# Antibody variants against an Entamoeba nucleoplasmin-like protein

The starting design is an antibody Fv modelled against a surface made largely of β-strands on a nucleoplasmin-like domain-containing protein from Entamoeba. All structures and binding effects described here are computed, not measured.

Target sequence: MTAIQMYNKVIPCGNSVEFKDIEDGVSLFIKNIALFPTKEGDGYAQLYIYENEQKIMLYRLDEQTIPNQVCTMTLIEKGKSKELFIEGKGQVQLTGYLV

Starting design: VH: QVQLVQSGAEVKKPGASVKVSCKGSGYTFTGYTIHWVRQAPGQRLEWIGEIHPGPGIIMYNQKFKGRVTLTVDISASTAYMELSSLRSEDTAVYYCARMDYDESSGSRSYVWGQGTLVTVSS VL: DVVMTQSPLSLPVTPGEPASISCRSSQSVQDSNGNNNLNWYLQKPGQSPQLLIYGASNRASGVPDRFSGSGSGTDFTLKISRVEAEDVGVYYCMQTLIGYLTFGQGTKVEIK

Co-folded model of the target and the binder:
Amino acid sequence: MTAIQMYNKVIPCGNSVEFKDIEDGVSLFIKNIALFPTKEGDGYAQLYIYENEQKIMLYRLDEQTIPNQVCTMTLIEKGKSKELFIEGKGQVQLTGYLV
Amino acid sequence: QVQLVQSGAEVKKPGASVKVSCKGSGYTFTGYTIHWVRQAPGQRLEWIGEIHPGPGIIMYNQKFKGRVTLTVDISASTAYMELSSLRSEDTAVYYCARMDYDESSGSRSYVWGQGTLVTVSS
Amino acid sequence: DVVMTQSPLSLPVTPGEPASISCRSSQSVQDSNGNNNLNWYLQKPGQSPQLLIYGASNRASGVPDRFSGSGSGTDFTLKISRVEAEDVGVYYCMQTLIGYLTFGQGTKVEIK
Repeated sequence: MTAIQMYNKVIPCGNSVEFKDIEDGVSLFIKNIALFPTKEGDGYAQLYIYENEQKIMLYRLDEQTIPNQVCTMTLIEKGKSKELFIEGKGQVQLTGYLV
Repeated sequence: QVQLVQSGAEVKKPGASVKVSCKGSGYTFTGYTIHWVRQAPGQRLEWIGEIHPGPGIIMYNQKFKGRVTLTVDISASTAYMELSSLRSEDTAVYYCARMDYDESSGSRSYVWGQGTLVTVSS
Repeated sequence: DVVMTQSPLSLPVTPGEPASISCRSSQSVQDSNGNNNLNWYLQKPGQSPQLLIYGASNRASGVPDRFSGSGSGTDFTLKISRVEAEDVGVYYCMQTLIGYLTFGQGTKVEIK
């Protein structure tokens, strides 16, 4: 009884989101990231993770030049956890689905 | 009928930890995010964090990061909030709340648990 | 950080009179579909919050029609057309768009 479920989350910059494999066999696929407009028009974001204590930059967004990106990002792997950091100014929307 | 039933009141000393439970019924537990919120005496409601028990997505209020851990037990349809290194300022009523999405209006509403009083005193 | 600001913080009323509470958010809570992600709650003494209004203007099931909500973007208003004794308590606005719940300071409504 597995249905495709849409995932949508708006995350303010300066925060992180943890992804843990709680339900066996569930995968989260992020297909789009988008930076919400800011009042001043100067929003930006950097999305990164740490691997072995090293910062791995995944994506950068800028409200004026690259406000969104189509992406392929698998954030939940069996038996593993990851923490996605979102830094900058503004809010970033993650859109995808669960399988 | 959707219900969230929380564990009973706790009295703790400074430096201890508390783990509050929130049992969901009347819905598919893994389909909805559980939020944790607290209210200290005379203060506004304050968001602690959230966990989606299906995909395992967790987000914390930065104020509590490092002291709070959110977990779930899917087989028991129960969410847990553990707060460590307790201080007197952590005395509050702690609530769990389940997000409910209304497709017709595109809006979010919440079903709340009854609250759990945690008192931190020496 | 989203800041939700309510006004007034204390509202003594006479039963039968109207009441109005405003809520301002530091950032728009209107999503890309035009939906306003703002809820109003009433917390009666000793109880958990009760949902009154969701999506800025939709009354929750069982909420009397004397309660109404309006506004969009950053400015929202809850109105009670005729306050009854059972309406006393603290009213909170709450935004639900930006990845976490953010509440106003609360407005204490009491009978004078």

Antibody residues are labelled heavy or light and numbered sequentially along each chain. In CDR-H2, heavy Gly56 and Ile58 form backbone hydrogen bonds with target Lys20 and Glu18, respectively. Between them, heavy Ile57 rests against target Tyr7, Phe19 and Leu28. Heavy Glu50 forms a salt bridge with target Lys9, as does heavy Lys65 with target Glu83, while CDR-L3 runs alongside target Val10 and Pro12. This design is the first baseline, and a variant replaces the baseline only by outranking it.

## 1. Heavy Gly54Asp/light Tyr100Arg

The first design replaces heavy Gly54, which grazes target Ile22, Glu23 and Val26, and light Tyr100, which lies against target Pro12. It is predicted to be a far worse binder, and no reliable pose emerges. Either new charge could be unwelcome beside nonpolar side chains, but this pair does not separate their effects.

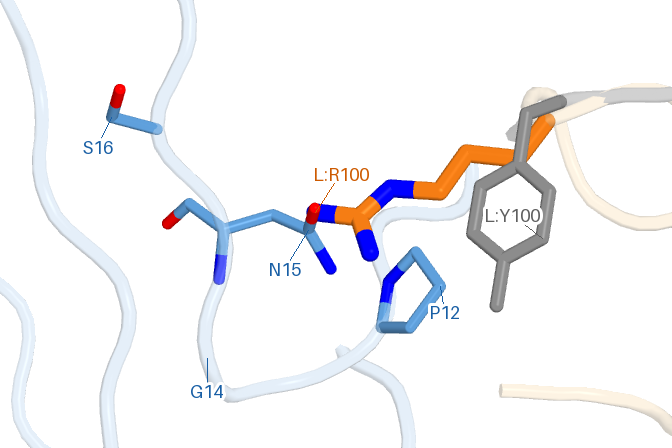
Light Tyr100Arg laid onto the baseline pose near target Pro12, Gly14, Asn15 and Ser16, with the old side chain gray, the new one orange and target residues blue. Throughout, dashed lines are the polar contacts of just the one model drawn; the text counts only contacts that most of the models share.

## 2. Heavy His52Asp/light Gln30Ile

Heavy His52 only brushes target Ile22, and light Gln30 has no persistent target contact. Mutating both gives essentially no predicted change from the baseline, which is retained. Neither new residue engages the target steadily, so there is probably little lost or gained.

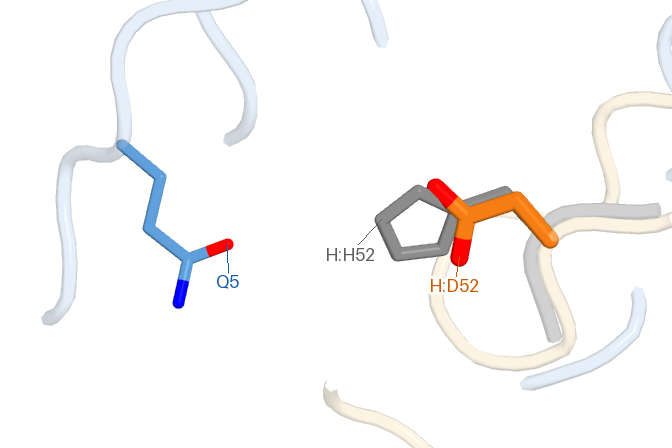
Heavy His52Asp near target Gln5.

## 3. Heavy Gly31His/Ile58His

Heavy Gly31 lies just within reach of target Gln5, while heavy Ile58 bonds to the backbone of target Glu18 and leans on target Lys20. Following these mutations, the target is expected to be bound far more weakly than by the baseline. The complex cannot be placed confidently, and either histidine could be responsible.

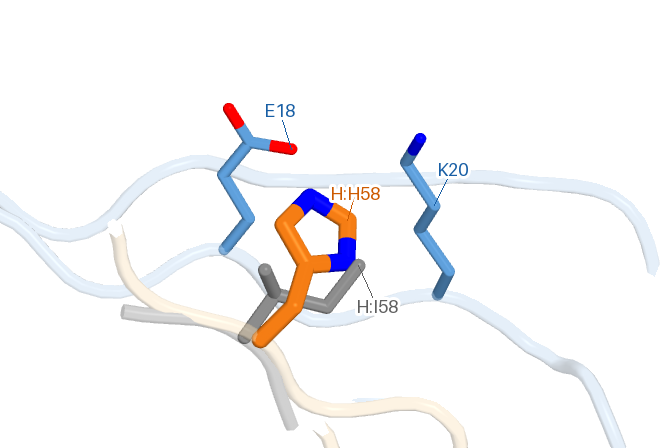
Heavy Ile58His laid onto the baseline pose beside target Glu18 and Lys20.

## 4. Heavy Ile58Lys

This design changes only the isoleucine that meets target Glu18 and Lys20. Introduced into the baseline, heavy Ile58Lys produces a large loss in predicted binding, with no dependable pose. Lysine could in principle pair with target Glu18, but repulsion from target Lys20 and the loss of compact packing may outweigh that.

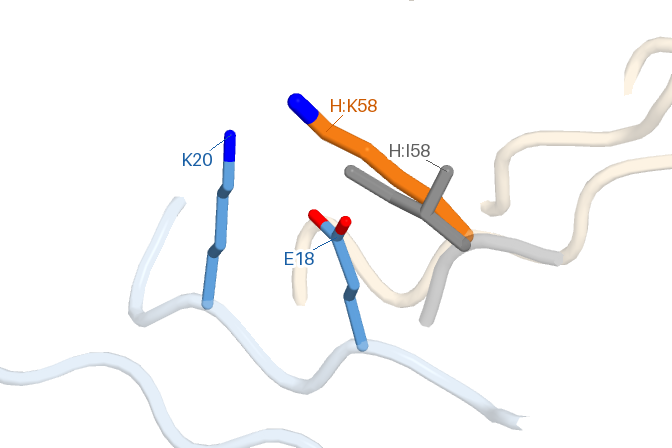
Heavy Ile58Lys overlaid on the baseline pose with target Glu18 and Lys20.

## 5. Heavy Ile58Asn/light Gln27Gly

The same isoleucine becomes asparagine, and light Gln27 loses the side chain that reaches toward its hydrogen-bond partner, target Gln91. Of the baseline and this variant, the better predicted binder is the baseline, by a wide margin. The variant's placement is uncertain, and lost packing, a lost hydrogen bond or both could account for the result.

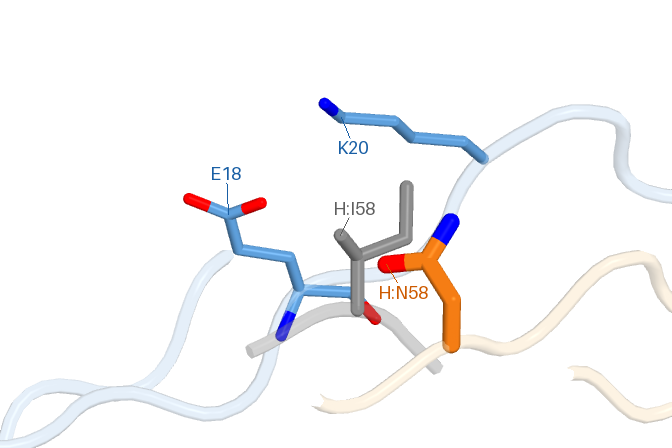
Heavy Ile58Asn beside target Glu18 and Lys20.

## 6. Heavy Ile58Thr

Threonine keeps the β-branching of the isoleucine that rests on target Lys20, but is smaller and carries a hydroxyl. Here the mutation sharply lowers computed binding and leaves no convincing pose. Although β-branched residues suit an extended backbone, branching alone appears insufficient, and nonpolar surface probably matters too.

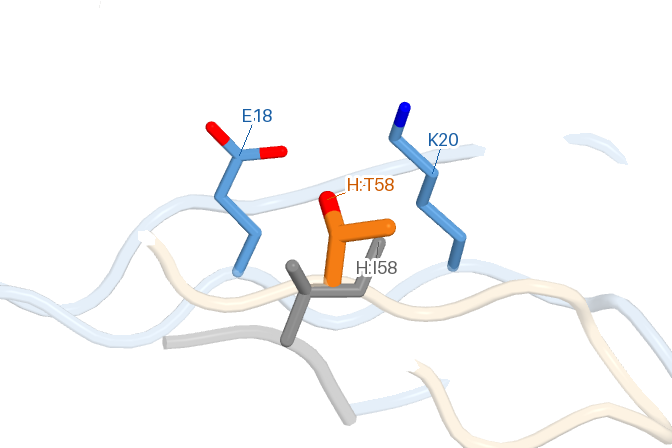
Heavy Ile58Thr laid onto the baseline pose next to target Glu18 and Lys20.

## 7. Heavy Ile57Tyr/light Leu97Thr

Heavy Ile57 sits among target Tyr7, Phe19 and Leu28, whereas light Leu97 skims target Val10 and Phe36. The double mutant is predicted to be a much poorer binder, and its interface is unresolved. Tyrosine may be too large for the hydrophobic patch, although a cost from the threonine cannot be excluded.

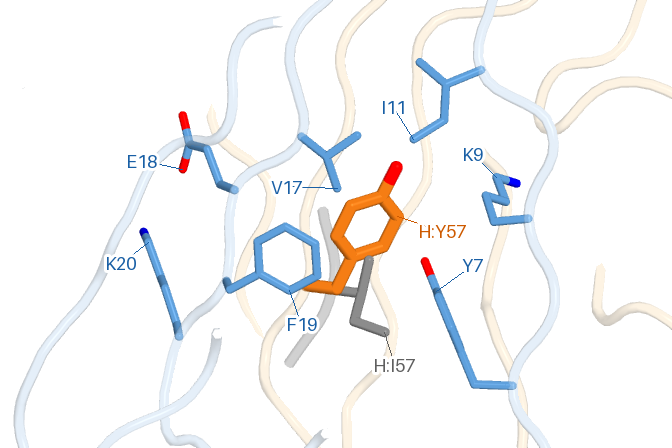
Heavy Ile57Tyr overlaid on the baseline pose among target residues including Tyr7, Lys9, Val17 and Phe19.

## 8. Light Tyr100Arg

The tyrosine against target Pro12 now becomes arginine without an accompanying mutation. The prediction is a large regression from the baseline, with no trustworthy pose. This mutation is thus sufficient for a loss like that of design 1, perhaps because a long, charged side chain is a poor partner for the proline ring. The separate effect of heavy Gly54Asp remains unknown.

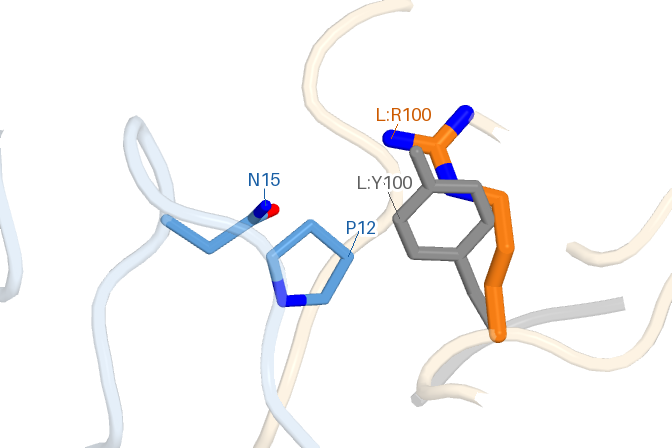
Light Tyr100Arg near target Pro12 and Asn15.

## 9. Heavy Pro55Ala

Heavy Pro55, in CDR-H2, rests on target Leu98. Following its mutation to alanine, the target is expected to be bound better than by the baseline, and this design becomes the new baseline.

The alanine makes only glancing contact with target Lys20, Val26, Leu28, Ile76 and Leu98, so the gains appear elsewhere. Heavy Gly54 forms a backbone hydrogen bond with target Val26, the backbone of heavy Gly31 bonds to target Gln5, and heavy Ile58 adds packing against target Glu18. Removing the proline ring plausibly frees the loop to fit more closely.

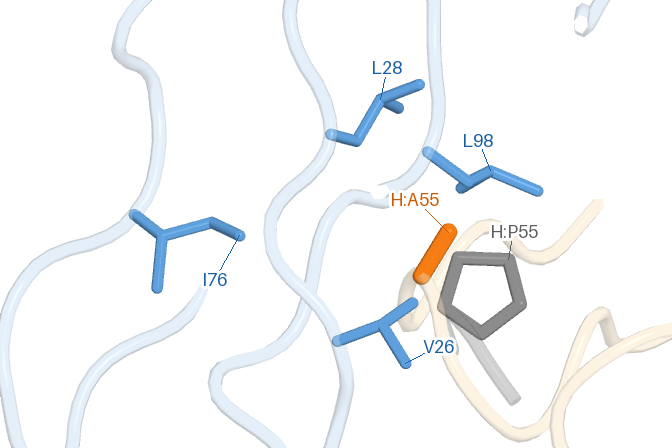
Heavy Pro55Ala with target Val26, Leu28, Ile76 and Leu98.

## 10. Heavy Gly56Phe

Heavy Gly56 pairs with the backbone of target Lys20. Placed in the new baseline, phenylalanine produces a loss in predicted binding. The backbone bond survives and the ring meets target Lys20 and Ile22, but heavy Val72 and Ile74 lose their packing against target Ile22, as does heavy Ile58 against target Glu18. The added bulk seems to displace more useful contacts than it supplies.

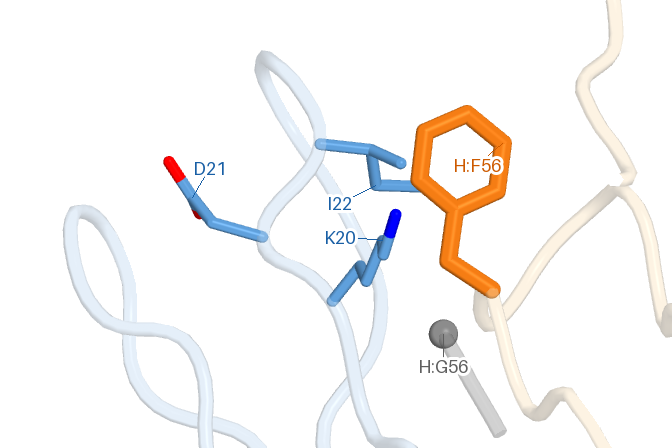
Heavy Gly56Phe beside target Lys20, Asp21 and Ile22.

## 11. Heavy Ile58Asn

Asparagine is now tried alone at heavy Ile58, which in this baseline lies against both target Glu18 and Lys20. Between baseline and variant, the prediction strongly favors the baseline. No reliable complex is obtained, so this small polar residue appears damaging even with light Gln27 intact.

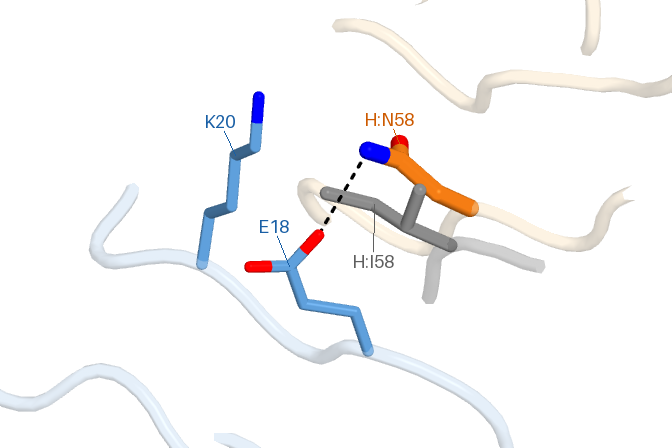
Heavy Ile58Asn with target Glu18 and Lys20.

## 12. Heavy Ile58Trp

Tryptophan puts a large aromatic group where isoleucine meets target Glu18 and Lys20. Here the mutation greatly lowers modelled binding, and the pose is uncertain. Hydrophobicity without the appropriate size and shape seems not to suffice.

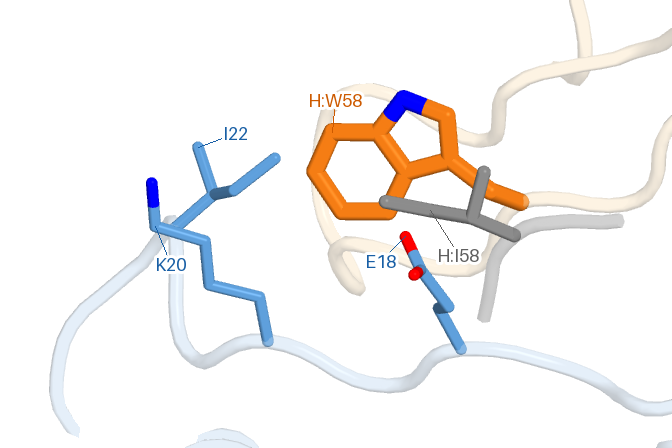
Heavy Ile58Trp near target Glu18, Lys20 and Ile22.

## 13. Heavy Ile58Lys/Met59Tyr

Lysine again replaces the isoleucine beside target Glu18 and Lys20, while tyrosine replaces heavy Met59, which contacts target Ile11 and Val17. This variant is predicted to be a far weaker binder and lacks a credible pose. Design 4 suggests that the lysine could explain the loss. The tyrosine does not rescue it, but cannot be judged separately.

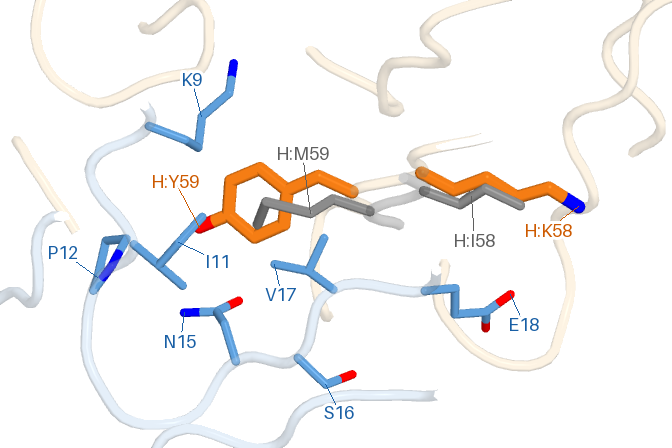
Heavy Ile58Lys/Met59Tyr among target residues including Lys9, Ile11, Val17 and Glu18.

## 14. Heavy Gly56Leu/Ile58Val

These mutations alter the residues that pair with the backbone of target Lys20 and Glu18. The computed result is a regression from the baseline, though milder than with the other replacements of heavy Ile58.

The backbone pairing persists, with leucine against target Lys20 and Ile22 and valine against target Lys20, which also gains a hydrogen bond to the backbone of heavy Leu70. However, heavy Gly54 and Gln62 lose their bonds to target Val26 and Gly14, respectively, and heavy Ile57 parts from target Leu28. Valine may be a passable substitute for isoleucine while leucine shifts the loop, but neither mutation is isolated.

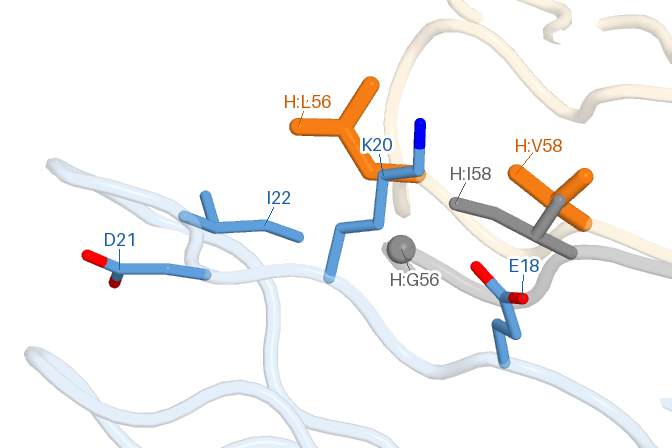
Heavy Gly56Leu/Ile58Val beside target Glu18, Lys20, Asp21 and Ile22.

## 15. Heavy Met99Glu/light Tyr100Pro

Heavy Met99, in CDR-H3, has no lasting target contact, and light Tyr100 lies against target Pro12. With both mutated, the target is expected to be bound more tightly than by the baseline, and the pair is carried forward.

The glutamate forms a salt bridge with target Lys9, while the proline only grazes target Pro12. Heavy Met59 gains packing against target Lys9, and heavy Arg108 bonds to the backbone of target Asn8, though its positive charge comes close to that lysine. Packing is lost between heavy Ile58 and target Glu18, and between heavy Val72 and Ile74 and target Ile22. The salt bridge plausibly compensates, but proline may also help by stiffening CDR-L3, so the credit cannot be divided.

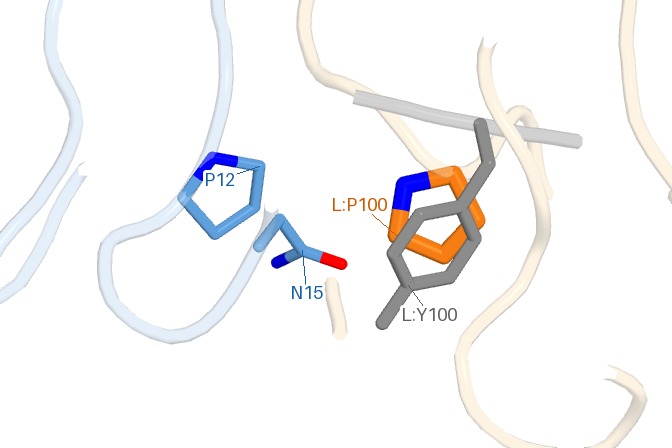
Light Tyr100Pro near target Pro12 and Asn15.

## 16. Heavy Ser109Arg/light Gly99Leu

Heavy Ser109 does not consistently touch the target, and light Gly99 pairs with the backbone of target Val10. Introduced together, the mutations produce a gain in predicted binding, and both are kept.

The arginine makes no stable contact, and the leucine preserves the backbone bond. Elsewhere, heavy His52 gains a hydrogen bond to target Gln5, heavy Ala55 settles on target Leu98, and light Ile98 meets target Gln91. An indirect adjustment is possible, but contacts at the mutated positions do not explain the gain.

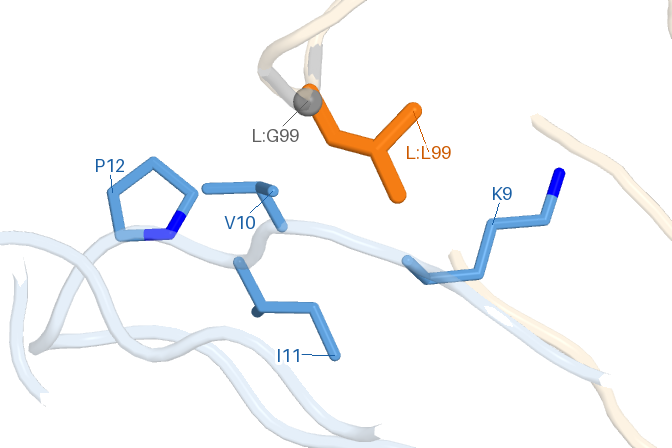
Light Gly99Leu alongside target Lys9, Val10, Ile11 and Pro12.

## The final design and the target's preferences

Design 16 ranks highest, with a confidently modelled interface and far better predicted binding than the start. It carries heavy Pro55Ala/Met99Glu/Ser109Arg and light Gly99Leu/Tyr100Pro.

Final design: VH: QVQLVQSGAEVKKPGASVKVSCKGSGYTFTGYTIHWVRQAPGQRLEWIGEIHPGAGIIMYNQKFKGRVTLTVDISASTAYMELSSLRSEDTAVYYCAREDYDESSGSRRYVWGQGTLVTVSS VL: DVVMTQSPLSLPVTPGEPASISCRSSQSVQDSNGNNNLNWYLQKPGQSPQLLIYGASNRASGVPDRFSGSGSGTDFTLKISRVEAEDVGVYYCMQTLILPLTFGQGTKVEIK

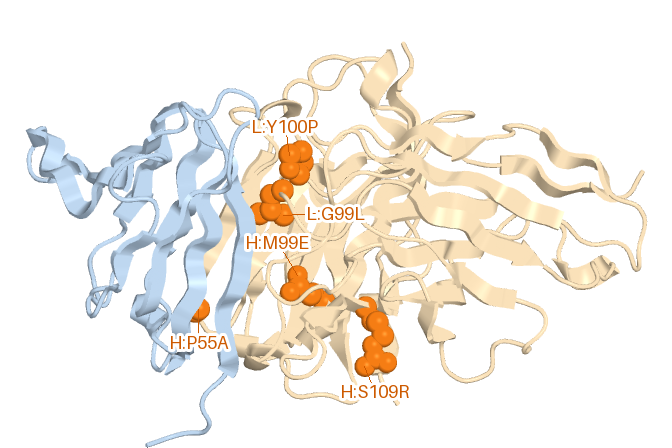
The whole final complex, with the target pale blue, the antibody pale orange and side chains that differ from the start as orange spheres.

The predictions favor a CDR-H2 whose backbone pairs with target Glu18, Lys20 and Val26. Heavy position 58 appears to need a compact, branched, nonpolar side chain, with isoleucine the best of those tried. Alanine is preferred to proline at heavy position 55, and glycine to a bulky residue at heavy position 56. Heavy Ile57 appears well matched to target Tyr7, Phe19 and Leu28, although it is never varied alone.

Around this core, the favored design offers target Lys9 the acidic side chains of heavy Glu50 and Glu99, and keeps light position 99 paired with the backbone of target Val10. Beside target Pro12, light position 100 accepts tyrosine, or proline when accompanied by heavy Glu99, but fares poorly with arginine. The predictions also argue against polar, charged or oversized residues at heavy position 58, and against added bulk that gains a local contact at the expense of the surrounding fit.